Mutations in a minibinder against a family IA HAD hydrolase

Target, HAD hydrolase, family IA: MEGIQVIGFDADDTLWVNETYFLETEQKLRLLLAPYVDGETVSTELFRTESRNMPLYGYGVKAYILSVLETAIRITGGKVPANVLEQILALGKEQLTKPVELLDGVEETLNALVGRYRLIVVTKGDLLDQEQKLRRSGIEHLFHHVEIMSDKTDREYRLLLKHLDIRPEEFLMIGNSVRSDILPPLELGSYAVHIPYHTTWEHEKVDEPVVNPRFFTVDSLWDIISLLP

Starting binder: MSALARAARALLSLSGSEFLRGAIFRFEVPPSESSGVDEGEVLVFRVSDDASIYVRLEDGELYVRINVLDDLVDAARRVLRRIAEEGER

Predicted starting complex, target first:
């Protein structure tokens, strides 16, 4: 990869652990509501409520917790005790304040790249949540700034390149999502590096091969050092 | 062919990390397309005792949640493949 000036990093499940926290919270919710409803009903009705609310609330922990509260009130017929609702709110606050667990090689790689490239975070997450995670992570000082996107499509990446005042071939996007982090930058002529979050995902990449001379896959973030001059 | 089958086929193209996020995926269903799902109902496709794929149609949008741990990704893909094949009949 030659001529790179800016490197964009997805945050959740690329820089730090995120997705397992949602699974843990849903399990705690099922246990908390077990005296009132069975766990499968909780999961089904939460999905119904969350999907109905998505056009209004979007994504994120806050949107999730609002849907959990609504679900709890509805499926108990308004009889959910206030202390249960308070515990649900506490689950959301706990999730928002969990310590940031950097993925392997992240800090080392960023320290090797800072000063050579402009480093930015590119995320779809809630602005406040993402900024606070970055602040708590100990790596905020290594990034020039954070770009928040409502979605990660060709349009949003094109706007990003215009704001950065760079050509597509001067941009490298790094992330764990082929759909969001890889395909749109490649379509614009940028470079993209895919880092699977779990090693079992390499099988799935074979099912959907990305064929592009500007596309690379590595096992960990620090492996990108060998791809750069 | 139904929107459900089309959605299942599209989801087979996702990376495994996208399965693990607990995300809800959205697919537009134009009026001219059969959805394959009753309006307002949550359809549940079991992956294991503790994991399922959830589907719901509302206001021309098909919503799908896949929330499985990494050891169940292959099982979830098999369920999606069956949904895609059955909805194409």
């Amino acid at each position: 990869m030659e001529g790179i000036q800016v490197i964009g990093f997805d945050a959740d499940d690329t820089l730090w652990v995120n997705e397992t926290y949602f699974l843990e919270t849903e399990q705690k919710l099922r246990l908390l509501l077990a005296p009132y409803v069975d766990g499968e009903t909780v999961s089904t009705e939460l999905f119904r409520t969350e999907s109905r609310n998505m056009p209004l609330y979007g994504y994120g922990v806050k949107a999730y917790i609002l849907s959990v509260l609504e679900t709890a009130i509805r499926i108990t017929g308004g009889k959910v005790p206030a202390n249960v609702l308070e515990q649900i709110l506490a689950l959301g606050k706990e999730q928002l304040t969990k310590p940031v667990e950097l993925l392997d090689g992240v800090e080392e790689t960023l320290n090797a790249l800072v000063g050579r490239y402009r480093l930015i975070v590119v995320t779809k997450g809630d602005l406040l949540d993402q900024e606070q995670k970055l602040r708590r992570s100990g790596i905020e000082h290594l990034f020039h700034h954070v770009e928040i996107m409502s979605d990660k499509t060709d349009r949003e990446y094109r706007l990003l390149l215009k704001h950065l005042d760079i050509r597509p071939e001067e941009f490298l996007m790094i992330g764990n999502s082929v759909r969001s982090d890889i395909l749109p930058p490649l379509e614009l002529g940028s470079y993209a590096v895919h880092i699977p979050y779990h090693t079992t995902w390499e099988h799935e990449k074979v099912d959907e091969p990305v064929v592009n001379p500007r596309f690379f896959t590595v096992d960990s973030l620090w492996d990108i050092i060998s791809l750069l001059p | 062919m139904s929107a459900l089958a089309r959605a299942a086929r599209a989801l087979l193209s996702l990376s495994g990390s996208e399965f693990l996020r607990g995300a809800i995926f959205r697919f537009e269903v134009p009026p001219s397309e059969s959805s394959g799902v009753d309006e307002g109902e949550v359809l549940v496709f079991r992956v294991s005792d503790d994991a399922s794929i959830y589907v719901r149609l509302e206001d021309g949008e098909l919503y799908v949640r896949i929330n499985v741990l990494d050891d169940l990704v292959d099982a979830a893909r098999r369920v999606l493949r069956r949904i895609a094949e059955e909805g194409e009949r």

Every structure and every effect on binding described here is a computed prediction, not a measurement.

1. Would dropping Y54K from the panel mean missing a better binder? Yes, it is predicted to bind far better than the start and becomes the baseline. On binder strand 3, lysine keeps tyrosine's packing against target S43, T44 and F47 and adds a salt bridge to E40. A long, positive side chain seems to suit this patch, though the gain may also reflect a shifted pose that brings binder R9 and L12 to target E208 and D207.

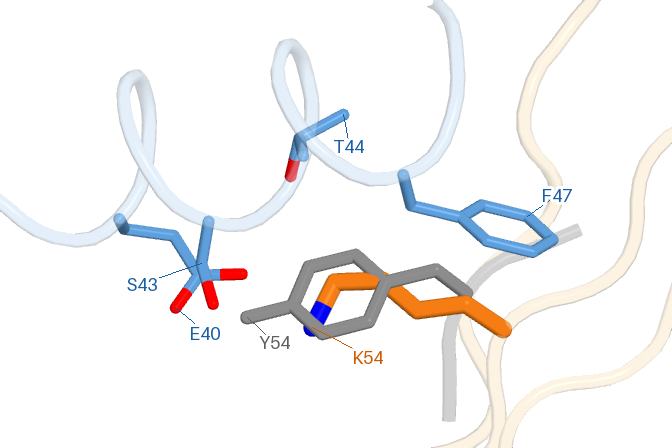
Y54K is shown with target E40, S43, T44 and F47, the old side chain in gray, the new in orange and target residues in blue. Only one of the repeated predictions is pictured each time, with dashes for its possible hydrogen bonds; a bond that most other predictions lack is treated as absent in the text.

2. Does L20I weaken or strengthen the binder's grip? It weakens the predicted grip, so the baseline stays. Leucine in binder helix 2 rests against target W201, whereas isoleucine finds no lasting partner. The pose shifts, and binder L12 and R21 lose contacts with target D207 and N176. Branching closer to the backbone probably fits this spot less well.

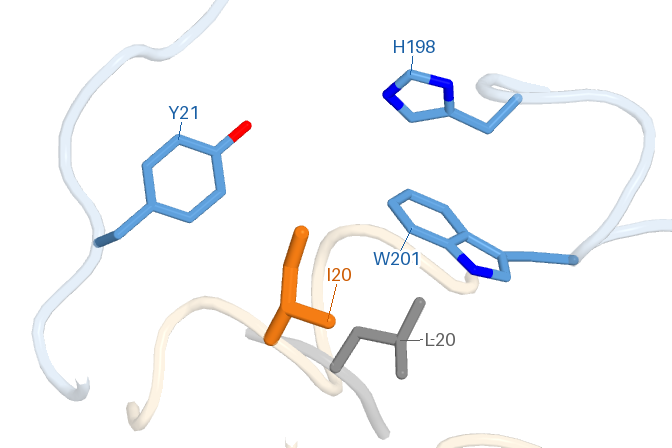
L20I is shown with target Y21, H198 and W201.

3. Is binding preserved in the G16A+A23E candidate? It is predicted to improve, and both mutations join the baseline. In binder helix 2, G16 only grazes target E204, while A16 makes a backbone hydrogen bond to E202. Binder loop position 23, previously unengaged, now lies against target Y59 and forms a salt bridge with K124. That charge pairing is a plausible cause, but this candidate cannot separate the mutations.

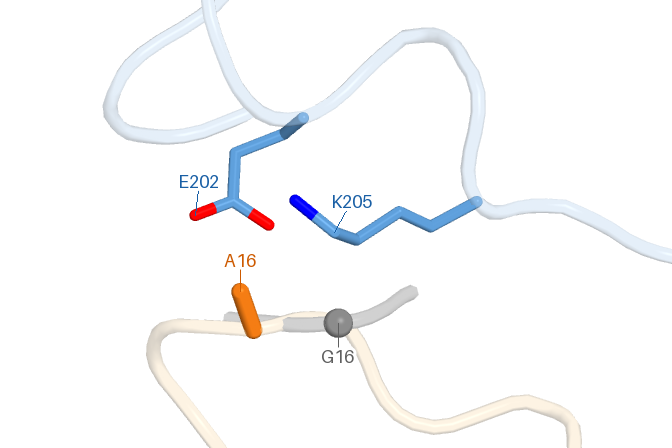
G16A is shown with target E202 and K205.

4. Would R56A+R81K be a step backward? No, predicted binding more or less stands still, and the baseline is unchanged. On binder strand 3, alanine still touches target F47 but gives up arginine's packing on R48 and hydrogen bond to S51. In helix 3, lysine loses arginine's salt bridge to target D207. Removing a positive charge near target R48 and R52 may offset these losses.

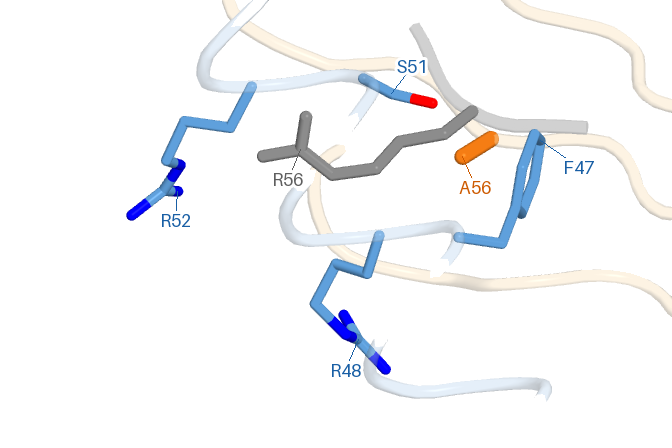
R56A is shown with target F47, R48, S51 and R52.

5. What does E18N+G22R do to binding? It impairs predicted binding and is not kept. In binder helix 2, asparagine retains glutamate's hydrogen bond to target S177 but not its packing. Loop residue G22 only brushes target F22, whereas arginine lies against F22 and Y64 and forms salt bridges with E26 and E50. Meanwhile binder R46 and N67 lose their bonds to target E40 and E26, so the new contacts may come at the expense of existing ones.

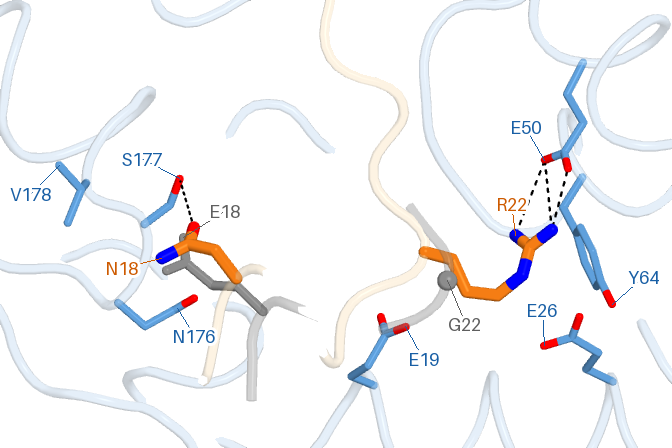
E18N+G22R is shown with target E19, E26, E50, Y64, N176, S177 and V178.

6. Would leaving out D70P mean overlooking a better binder? Yes, it is predicted to bind better and enters the baseline. Aspartate in this binder loop has no stable target contact, while proline nestles against target Y21 and W201. Binder K54 also gains a hydrogen bond to target S43. Proline's nonpolar ring likely suits the aromatic surface better than a charge does, and it may steady the loop.

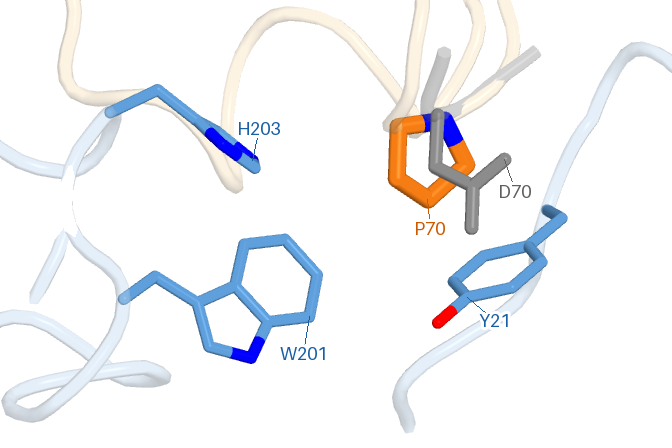
D70P is shown with target Y21, W201 and H203.

7. Does E23P loosen or tighten the hold on the target? It loosens the modelled hold, so the baseline keeps E23. Proline in this binder loop gives up the salt bridge to target K124 and offers nothing in return. This supports a role for the glutamate's charge, although proline may also strain the loop.

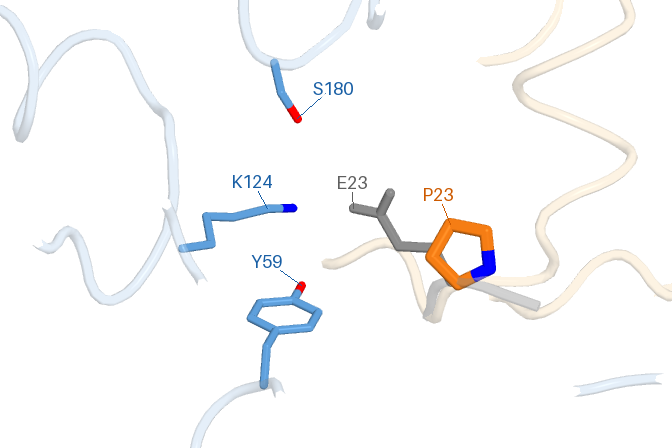
E23P is shown with target Y59, K124 and S180.

8. Does the L69F candidate preserve binding? No, predicted binding falls sharply, and the baseline stands. Leucine in this binder loop fits against target Y21, L23 and E24. With phenylalanine, the binder cannot be placed reliably, so its new contacts are unknown. The rigid ring may be too bulky for the space.

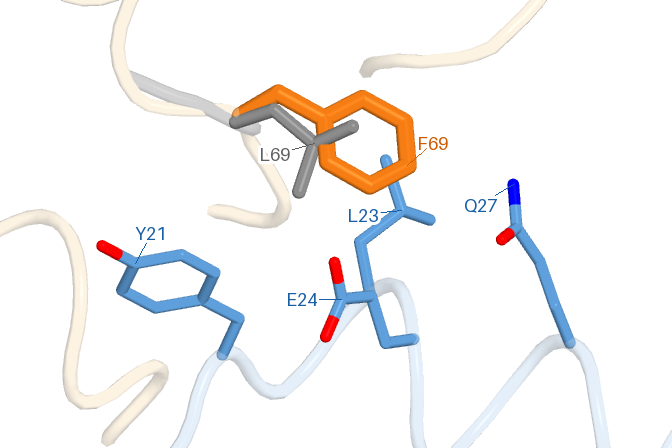
L69F, laid onto the baseline's pose, is shown with target Y21, L23, E24 and Q27.

9. Would E23W+R77H set this binder back? Yes, computed binding is far worse, and neither mutation is kept. Tryptophan in the binder loop trades the salt bridge with target K124 for packing on F22. In helix 3, histidine touches target H203, replacing arginine's packing on K205 and hydrogen bond to its backbone. Binder F25 and R26 also lose contacts with target R179. The missing salt bridge probably matters, but either mutation could contribute.

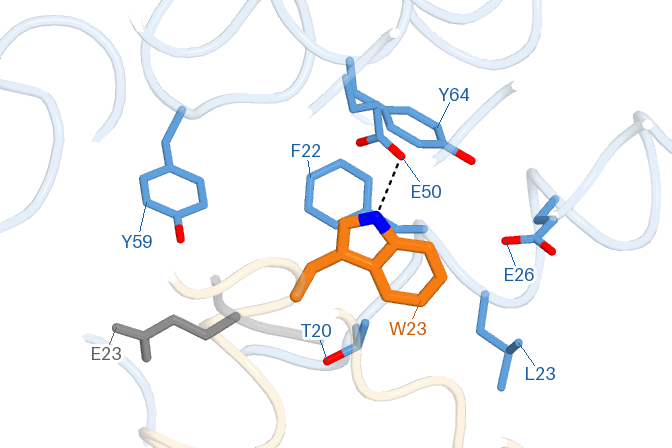
E23W is shown with target T20, F22, L23, E26, E50, Y59 and Y64.

10. How does R26E affect binding? It greatly impairs predicted binding, so R26 stays. This arginine on binder strand 1 lies along target M54 and Y59 and forms a salt bridge with D151. Glutamate keeps the M54 contact and a backbone hydrogen bond to target R179, but loses Y59 and puts a negative charge beside D151. Turning attraction into repulsion is the likely cause, perhaps compounded by binder R21 losing its salt bridge to target D13.

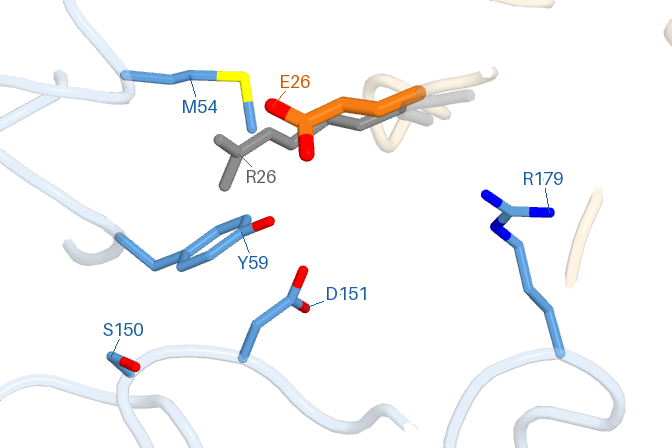
R26E is shown with target M54, Y59, S150, D151 and R179.

11. If A5D+I24R were dropped, would a better binder be missed? No, it is predicted to bind far worse and is set aside. A5 in binder helix 1 has no regular target partner, while loop residue I24 sits against target F47, E50 and M54 and makes a backbone hydrogen bond to Y59. The candidate yields no dependable pose. Forcing a charge into that largely nonpolar patch is a reasonable suspect, but A5D cannot be cleared.

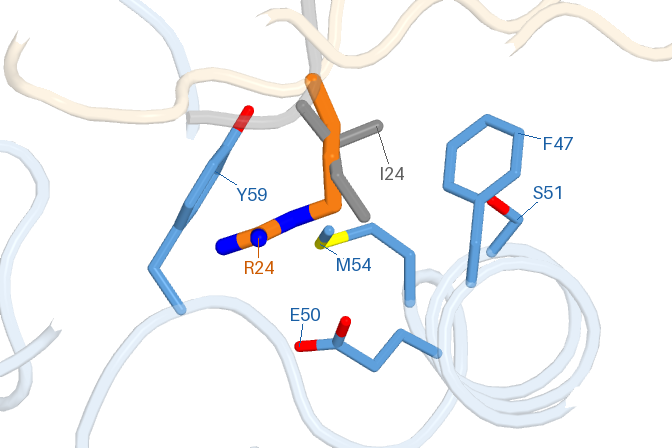
I24R is shown with target F47, E50, S51, M54 and Y59.

12. Is the grip weaker or stronger with G40D+R77N? It is predicted to be weaker, and the baseline remains. Binder loop residue G40 makes a backbone hydrogen bond to target R48, which aspartate hardly reaches. In helix 3, the shorter asparagine loses arginine's hold on target K205, and binder D74 ends up near the like-charged target E204. Either site could account for the decline.

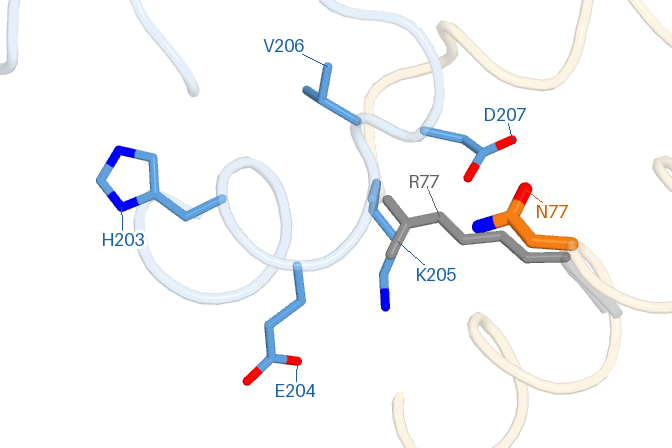
R77N is shown with target H203, E204, K205, V206 and D207.

13. Is binding maintained with F27M+E58R? No, modelled binding is greatly reduced, and the pair is not carried forward. On binder strand 1, methionine loses phenylalanine's packing against target R179. On strand 3, E58 only skims target R52, whereas arginine presses against it. Both losing an aromatic partner for R179 and adding positive charge near R52 could hurt, and their shares are unknown.

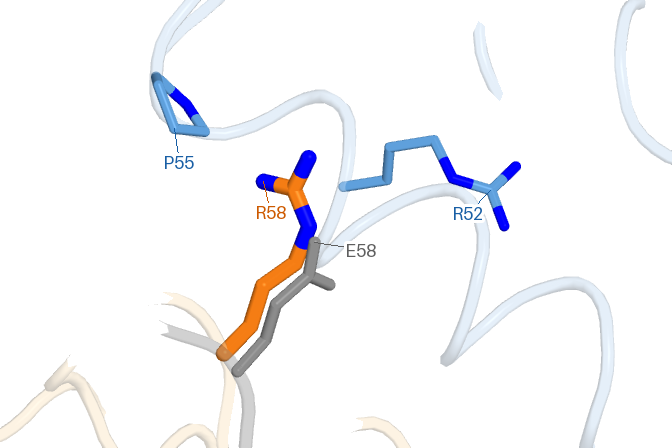
E58R is shown with target R52 and P55.

14. Would N67G be a backward step? No, predicted binding is about the same, and the baseline keeps N67. This asparagine on binder strand 4 touches target F22 and L23 and hydrogen bonds to E26 and the L23 backbone. Glycine makes only glancing contact, and binder K54 loses its salt bridge to target E40. The contacts do not explain why these losses cost so little.

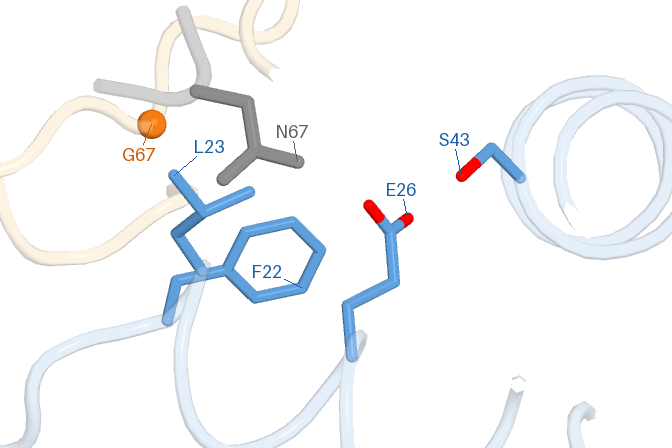
N67G is shown with target F22, L23, E26 and S43.

15. What effect does V73F have on binding? It leaves predicted binding essentially unchanged and is not adopted. Valine in binder helix 3 has no persistent target contact, while phenylalanine reaches target W201. Binder L20 gains packing on target H198, among other small changes, but binder L69 loses target L23. The gains and the loss may roughly cancel.

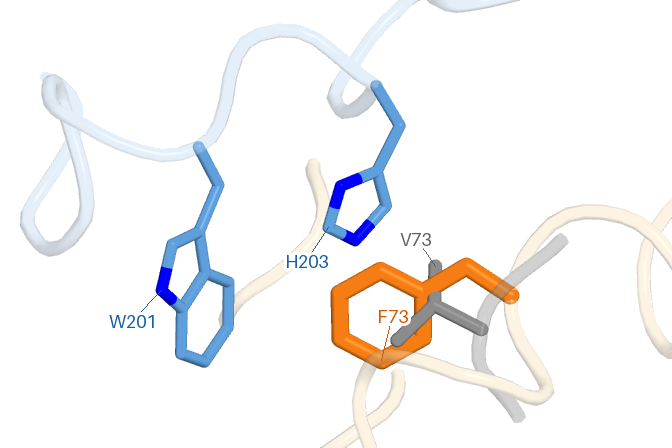
V73F is shown with target W201 and H203.

The best design overall is Y54K+G16A+A23E+D70P, which has a confidently modelled interface and is predicted to bind far better than the start.

Its sequence: MSALARAARALLSLSASEFLRGEIFRFEVPPSESSGVDEGEVLVFRVSDDASIKVRLEDGELYVRINVLPDLVDAARRVLRRIAEEGER

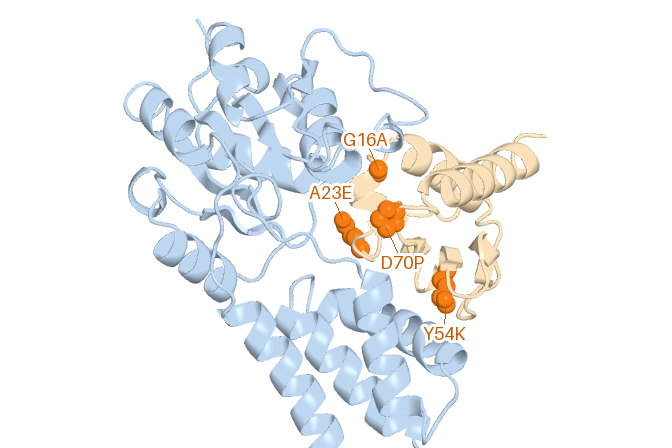
The whole final complex is shown with the target in pale blue, the binder in pale orange and the side chains that differ from the start as orange spheres.

What does this target want from a binder? The predictions favor matched charges: binder R26 facing target D151, binder E23 facing target K124, and binder K54 lying across target S43, T44 and F47 toward E40. The last of these salt bridges disappears in N67G at little predicted cost, so it may not be lysine's whole benefit.

They also favor nonpolar side chains of the proper shape: leucine at binder positions 20 and 69 and proline at 70, around target Y21, L23 and W201. Binder A16, I24 against target F47 and M54, F27 against target R179, and R77 against target K205 look worth keeping, though the evidence for them comes only from paired mutations. Binder positions 56, 67, 73 and 81 tolerate the replacements tried.

The predictions argue against reversing the charge at binder position 26, removing the acid at 23, using isoleucine at 20 or placing phenylalanine at 69, and less certainly against arginine at 22, 24 or 58. Extra contacts alone do not ensure better predicted binding, since a new side chain can gain partners while others lose theirs.